Student: A methionine sits in a helix at this site on CheC, just past two aspartates in a loop. What does a nanobody need to fit there?

The CheC target: MTLMVDIRKLSFINEMAKVGTNGVADNMTKLTGQDAQMEVMKTNFIDVDDLDSQLEPGKRVGVRVRLLNPPHGHILILFPEESAKKITAIMLNDVVDDMSDVSGKMARSAVEEMGNMMASGFIDGWADVMGRMIDTAAPQLVYAPGEEIVTRTAGLGNDDLALFFDSDLTVPSYQIEAEIYAFPDLEEFVELVNGIDVQPA

The starting nanobody, numbered sequentially: QVQLQESGGGLVQAGGSLRLSCAASAALSDIAIVGWYRQAPGKERAAAAAANALGGAKAADSVKGRFTISRDNAKNTVYLQMNSLKPEDTAVYYCAALTVDFDFDLYWGQGTQVTVSS

Predicted starting complex, target first:
Amino acid sequence: MTLMVDIRKLSFINEMAKVGTNGVADNMTKLTGQDAQMEVMKTNFIDVDDLDSQLEPGKRVGVRVRLLNPPHGHILILFPEESAKKITAIMLNDVVDDMSDVSGKMARSAVEEMGNMMASGFIDGWADVMGRMIDTAAPQLVYAPGEEIVTRTAGLGNDDLALFFDSDLTVPSYQIEAEIYAFPDLEEFVELVNGIDVQPA
Amino acid sequence: QVQLQESGGGLVQAGGSLRLSCAASAALSDIAIVGWYRQAPGKERAAAAAANALGGAKAADSVKGRFTISRDNAKNTVYLQMNSLKPEDTAVYYCAALTVDFDFDLYWGQGTQVTVSS
């Protein structure tokens, strides 16, 4: 392992986690009109083979967003089925009176858009700190056991170790839950951190 | 795949009441939006009333105050209580459900005829 970070740069990593967290929570609050609660995302450095042992069981409706600029990587938003049902209702609320044109494609797009907007909050937070824009590919909707989605996403990296940020988000008034992950490319993230100009002691 | 079966339609005098039922083959807890839609002769299908997973319910302006949608999750059944019926409420009434699985599909019942005589 060559991931050695100057202790003076730990505050930068914490700032990246904080602005990402705040971005996700703020966008979820705007979209639902209800307060979203989320602890600051944890930074994890774990063997990919051990990742599934730390995940709650069950299928998830996932939205995966690929980052197209350094640090490359993925943002992953996972909804339990109960939460995806409520997200669909929120996003399609205005179309309830005109369901003659509603389709499963529209429902899928609604969940994709919610996850994409949450990911955009994270990405905007990071872009502000980095001083540049971060472009993304179109979101991808996935439906599988959450451990499968997360381990497959972590496995898109080139290392047998995963670096990721994660937290749980809730919207208590609607009893909505989501699991949020960010998987930046390990080498590129280390270079970003090591390239940051530190304050003089 | 969800199957929906409507019942309770029929002939009723103006001012009367009917209660439509829609039995679902899947748990209502798996349904994001469920509703009743109607098609009058020569008209396009239009919403009568719908309910979502957040407890919200809406009725079309033309039936507001007269039609009430409700759900019985234990029986996997959706109801439409129709009061103060008018001849213009004559239509085929369809139950529809939008599910939350990978397909996110909208399913329709076969419809039940409601005829309101003067």
């Amino acid at each position: 392992m060559t991931l050695m970070v100057d202790i003076r740069k730990l505050s930068f990593i914490n700032e990246m986690a904080k602005v990402g967290t705040n971005g996700v929570a703020d966008n979820m609050t705007k979209l639902t009109g209800q307060d979203a609660q989320m602890e600051v995302m944890k930074t994890n450095f774990i063997d990919v083979d051990d990742l599934d042992s730390q995940l709650e069981p069950g299928k998830r409706v996932g939205v995966r967003v690929r980052l197209l600029n350094p640090p490359h990587g993925h943002i992953l938003i996972l909804f339990p089925e109960e939460s995806a049902k409520k997200i669909t209702a929120i996003m399609l609320n205005d179309v309830v009176d005109d369901m003659s044109d509603v389709s499963g494609k529209m429902a899928r797009s609604a969940v994709e858009e919610m996850g994409n907007m949450m990911a955009s909050g994270f990405i905007d937070g990071w872009a502000d700190v980095m001083g540049r824009m971060i472009d993304t590919a179109a979101p991808q909707l996935v439906y599988a056991p959450g451990e499968e989605i997360v381990t497959r996403t972590a496995g898109l990296g080139n290392d047998d170790l995963a670096l990721f940020f994660d937290s749980d988000l809730t919207v208590p008034s609607y009893q909505i839950e989501a699991e949020i992950y960010a998987f930046p490319d390990l080498e590129e993230f280390v270079e970003l951190v090591n390239g940051i100009d530190v304050q003089p002691a | 795949q969800v199957q929906l079966q409507e019942s309770g339609g029929g002939l009723v005098q103006a001012g009367g009441s009917l209660r439509l039922s829609c039995a679902a083959s899947a748990a209502l807890s798996d349904i994001a939006i469920v509703g009743w839609y109607r098609q009058a002769p020569g008209k396009e299908r239009a919403a009568a009333a719908a309910a979502n997973a957040l407890g919200g319910a809406k009725a079309a302006d033309s039936v507001k105050g007269r039609f009430t949608i409700s759900r019985d999750n234990a029986k996997n059944t959706v109801y439409l209580q129709m009061n103060s019926l008018k001849p213009e409420d004559t239509a085929v009434y369809y139950c529809a459900a939008l599910t939350v699985d990978f397909d996110f599909d909208l399913y329709w019942g076969q419809g039940t005829q409601v005829t309101v005589s003067s």

Tutor: The structures and every verdict on binding here come from computation, not experiment. The starting design has no reliable pose on the target.

Student: What does A32→Q/A53→W do, in CDR1 and CDR2?

Tutor: It scores below the start, which remains the running best. Neither has a dependable pose, so contacts cannot explain the difference.

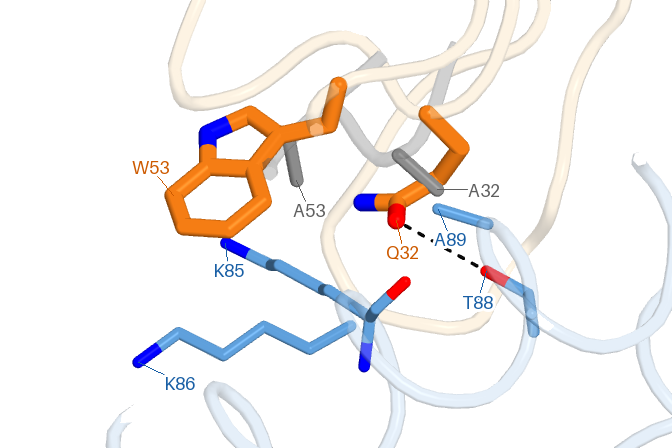
A32→Q/A53→W near target K85, K86, T88 and A89, with old side chains gray, new ones orange and target residues blue. Dashes in these pictures mark polar contacts in a single prediction; the text follows the consensus of the predictions, so the two can differ.

Student: And K58→Y/D101→I, in CDR2 and CDR3?

Tutor: That scores far above the start and becomes the running best. A pose emerges: Y58 hydrogen-bonds to target D98 and rests against M99, while I101 meets target Y143. Both mutations replace charges with side chains suited to packing, though their contributions cannot be separated.

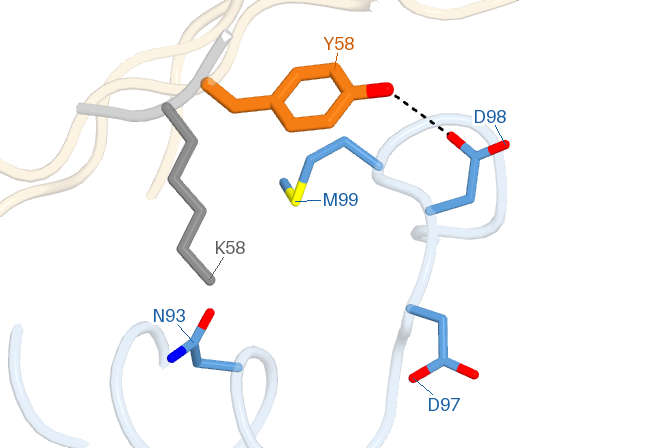
K58→Y with target N93, D97, D98 and M99.

Student: Building on that, L98→Y/D103→Y in CDR3?

Tutor: It scores far below the running best, and the pose is lost. Binder L98 lay against target A107, and D103 grazed R108. Two added rings may crowd that helix.

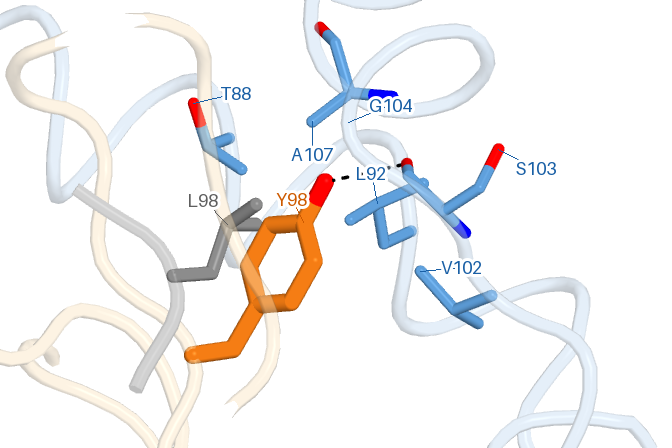
L98→Y with target T88, L92 and A107.

Student: What about A53→S/F104→S?

Tutor: Binding is predicted to weaken sharply, with no credible pose. Binder A53 touched target K85 and K86, while F104, in CDR3, nestled among V61, T88, A107, R108, V111 and L141. Serine probably leaves that largely nonpolar pocket empty.

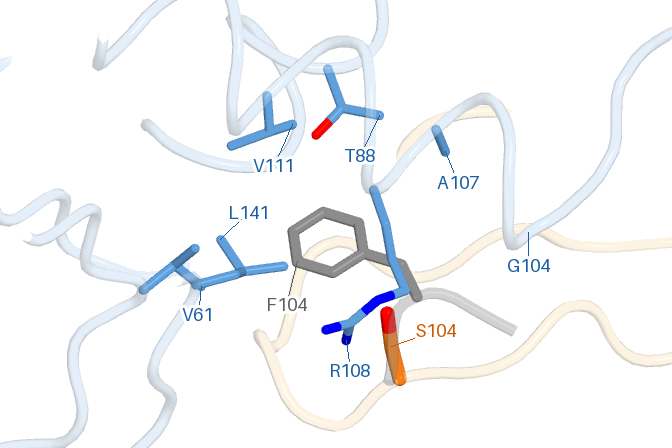
F104→S overlaid on the earlier pose, with target V61, V111 and L141.

Student: Suppose the ring stays, with V100→M/F104→Y?

Tutor: This scores far lower and loses the pose. Binder V100, in CDR3, sat against target A84 and K85. Methionine may be too long there, or the pocket may not accommodate tyrosine's hydroxyl.

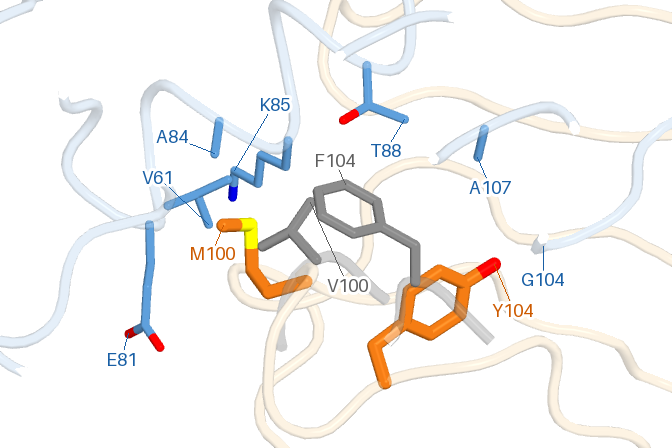
V100→M/F104→Y overlaid on the earlier pose, with target V61, A84, K85 and T88.

Student: How does Y58→R/I101→Y fare?

Tutor: Far below the running best, with no settled pose. Arginine could in principle pair with target D98, but it gives up the ring against M99. The mutation at 101 also puts more bulk where isoleucine met target Y143.

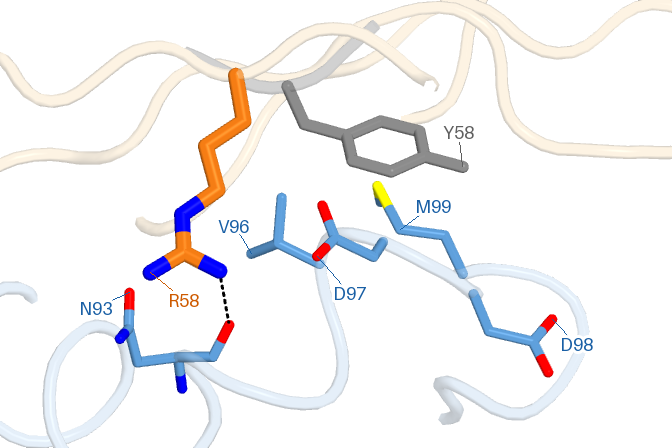
Y58→R with target D97, D98 and M99.

Student: And A53→Y/I101→L?

Tutor: The prediction is much weaker binding, without a reliable pose. Tyrosine may fit poorly where alanine met target K85 and K86, though leucine's different branching could also disturb the contact with target Y143.

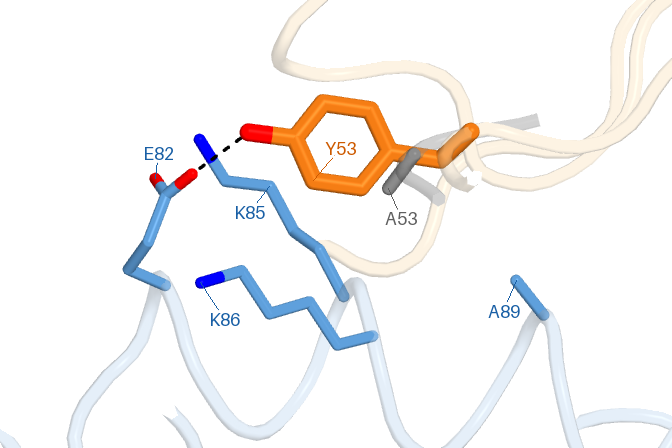
A53→Y with target E82, K85, K86 and A89.

Student: Within CDR1, S29→I/A32→S?

Tutor: It scores far lower, and the pose disappears. Binder S29 made a backbone hydrogen bond to target K85, and A32 fitted against K85 and T88. Added bulk at 29 or polarity at 32 could unsettle this close approach.

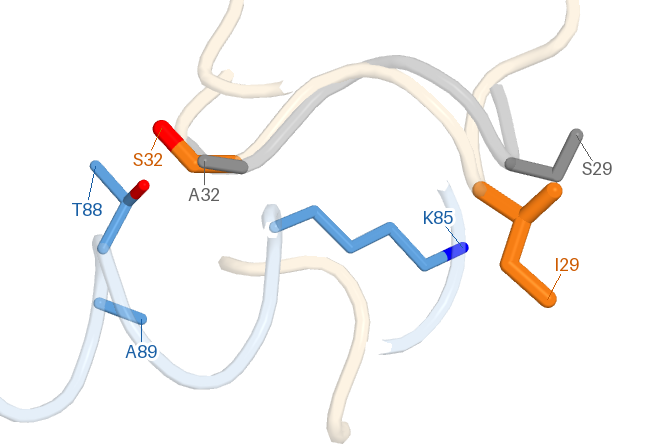
S29→I/A32→S overlaid on the earlier pose, with target K85, T88 and A89.

Student: What happens with L54→F/F104→V?

Tutor: Predicted binding weakens greatly, and no clear pose remains. Binder L54, in CDR2, lay against target K86, I90 and Y174, where a ring may not fit. Valine at 104 is nonpolar but probably too short to fill the pocket.

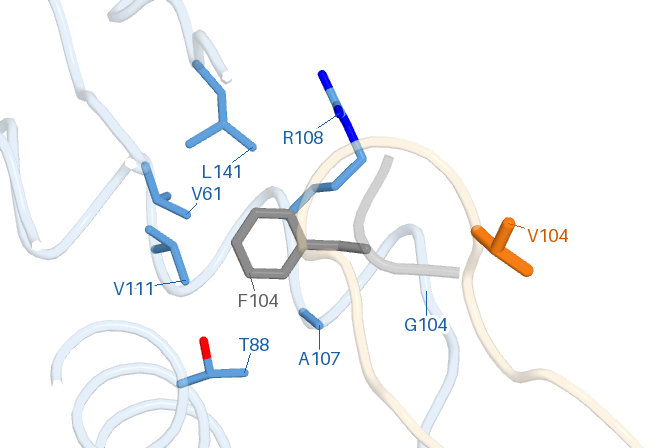
F104→V overlaid on the earlier pose, with target V61, V111 and L141.

Student: Then the gentler Y58→F/F104→L?

Tutor: Even that scores far below the running best, with no trustworthy pose. Position 58 loses the hydroxyl that can bond to target D98, and 104 loses its flat ring. Either could matter.

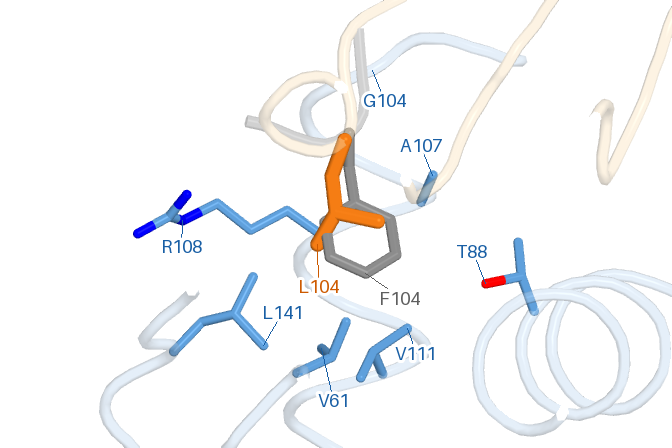
F104→L with target V61, T88, V111 and L141.

Student: How about I31→F/Y58→K?

Tutor: It scores lower, though it keeps a pose. In CDR1, F31 only grazes target K85, as isoleucine did. K58 trades tyrosine's contacts for a salt bridge to target D94, a hydrogen bond to N93's backbone and packing against V96. Some contacts appear elsewhere, and binder D30 no longer lies near the like-charged target E81, but framework A47 loses its hold on target S100.

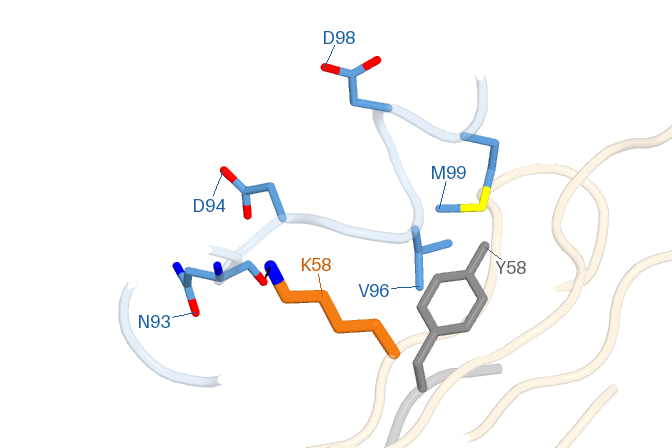
Y58→K with target N93, D94, V96, D98 and M99.

Student: And I31→T/V100→A?

Tutor: That is predicted to weaken binding greatly, and the pose goes. Binder I31 had little contact to lose, so I suspect the shrinking of V100 against target A84 and K85.

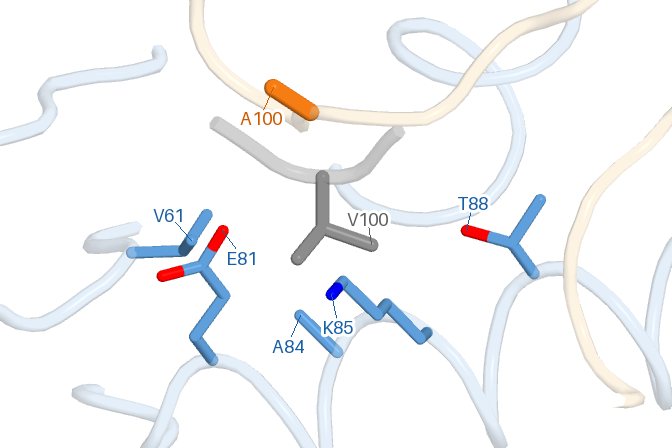
V100→A with target V61, A84 and K85.

Student: What does I31→F/A53→I give?

Tutor: It scores above the running best and replaces it. I53 meets target K85 and K86 as alanine did, perhaps covering more of their hydrocarbon stems. F31 still only brushes K85. Binder D30 is again clear of target E81, a relief shared by both variants that introduce F31, but neither mutation is tested alone.

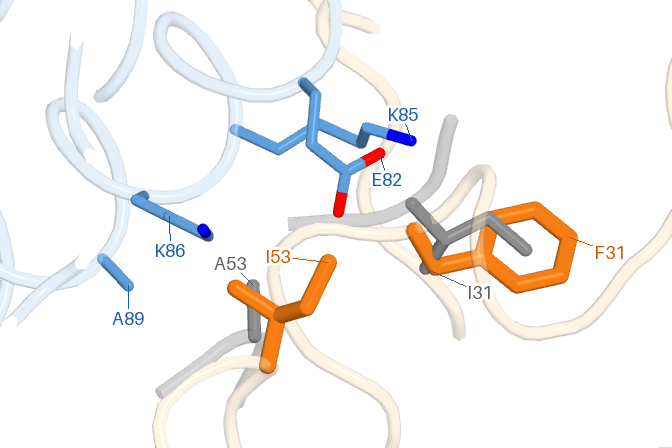
I31→F/A53→I with target E82, K85, K86 and A89.

Student: From there, I53→L/F104→V?

Tutor: The variant scores far lower and has no dependable pose. Leucine reshapes the contact with target K85 and K86, while valine again removes the pocket's ring. Every variant replacing F104 loses its pose, which implicates that residue despite the accompanying mutations.

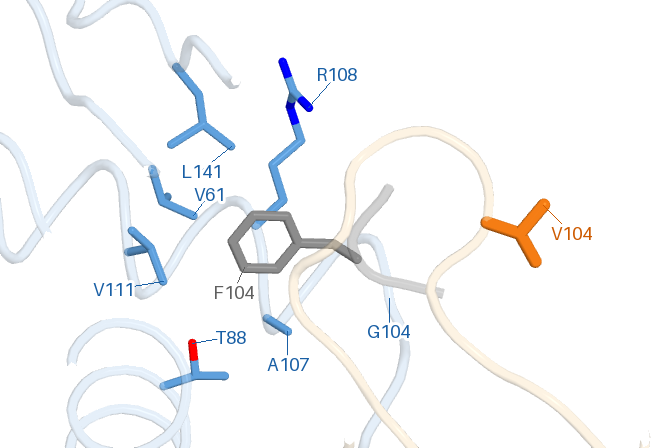
F104→V overlaid on the earlier pose, with target V61, G104, V111 and L141.

Student: What about I101→E/D103→N?

Tutor: It is predicted to strengthen binding and becomes the running best. Where D103 grazed target R108, N103 packs against it and makes a backbone hydrogen bond. Binder I101, by now resting on target E81, becomes a negative charge beside that glutamate. This looks unfavorable, so I infer that the gain comes from 103.

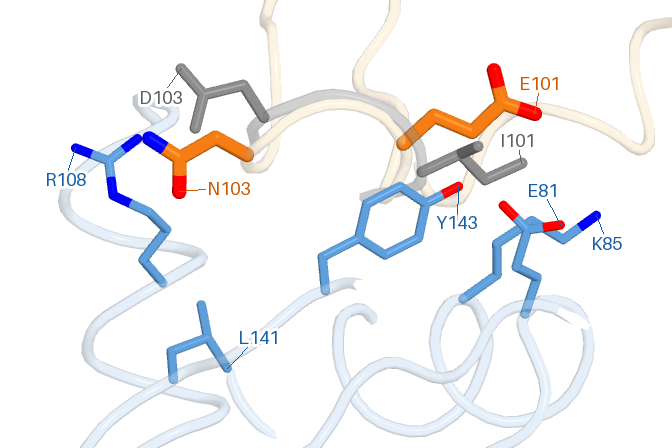
I101→E/D103→N with target E81, R108 and Y143.

Student: On that design, Y58→K/L106→G?

Tutor: It scores far below the running best. K58 pairs with target D94 instead of D98 and M99, and G106, in CDR3, skims the target much as leucine did. Despite new packing on target V102 and A89, binder I33 loses its contact with M99, and framework Y37 and A47 lose hydrogen bonds to M99 and S100.

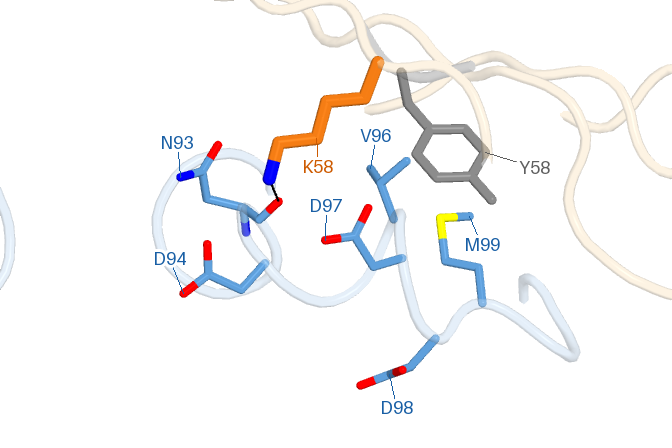
Y58→K with target D94, D98 and M99.

Student: And A32→W/I53→Q?

Tutor: Much weaker binding is predicted, with no convincing pose. Tryptophan probably overfills alanine's space against target K85 and T88, and glutamine puts a polar group where isoleucine lay along K85 and K86.

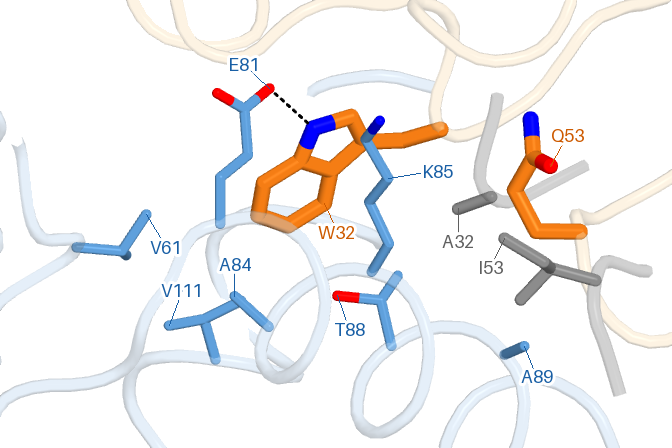
A32→W/I53→Q with target K85, T88 and A89.

Student: What does Y58→K/N103→D do?

Tutor: It scores far lower despite two new salt bridges, K58 to target D97 and D103 to target R108. Tyrosine's and asparagine's hydrogen bonds and packing are gone, as is binder A47's hold on target S100. Exposed charge pairs may not repay those losses.

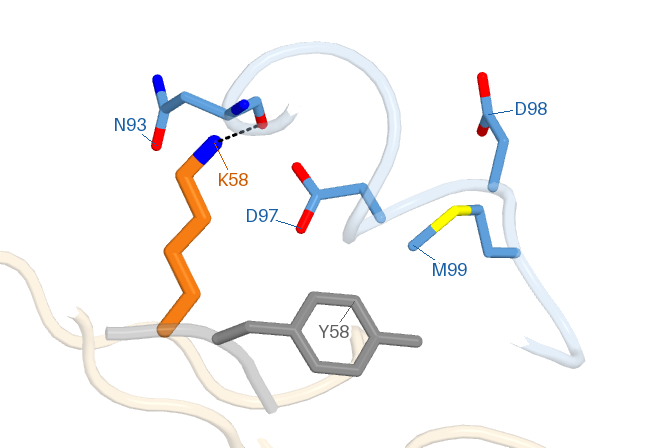
Y58→K with target N93, D97, D98 and M99.

Student: Which design is best overall?

Tutor: The one carrying I31→F/A53→I/K58→Y/D101→E/D103→N. It scores far above the start, with moderate confidence in its modelled interface.

Its sequence: QVQLQESGGGLVQAGGSLRLSCAASAALSDFAIVGWYRQAPGKERAAAAAANILGGAYAADSVKGRFTISRDNAKNTVYLQMNSLKPEDTAVYYCAALTVEFNFDLYWGQGTQVTVSS

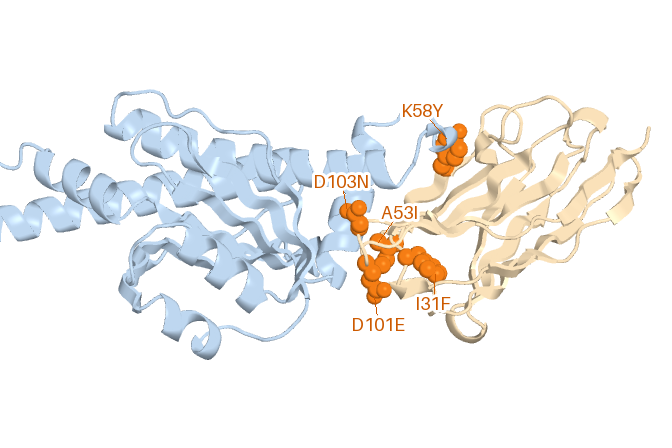
The final complex, with the target pale blue, the binder pale orange and side chains that differ from the start as orange spheres.

Student: So what does this target want?

Tutor: The predictions favor phenylalanine at binder 104, in the pocket around target V61, V111 and L141, and tyrosine at 58, meeting target D98 and M99. Binder I33, Y37 and A47 support the grip around M99 and S100. Along the target helix bearing K85, they favor alanine at binder 32, isoleucine at 53, leucine at 54 and valine at 100. Binder L98 covers target A107, and neutral asparagine at 103 suits R108. F31 and E101 are tolerated, with no isolated benefit.

Because mutations come in pairs, these preferences are inferences. The predictions argue against replacing F104, crowding the helices with large rings, or trading Y58's packing and hydrogen bond for a salt bridge.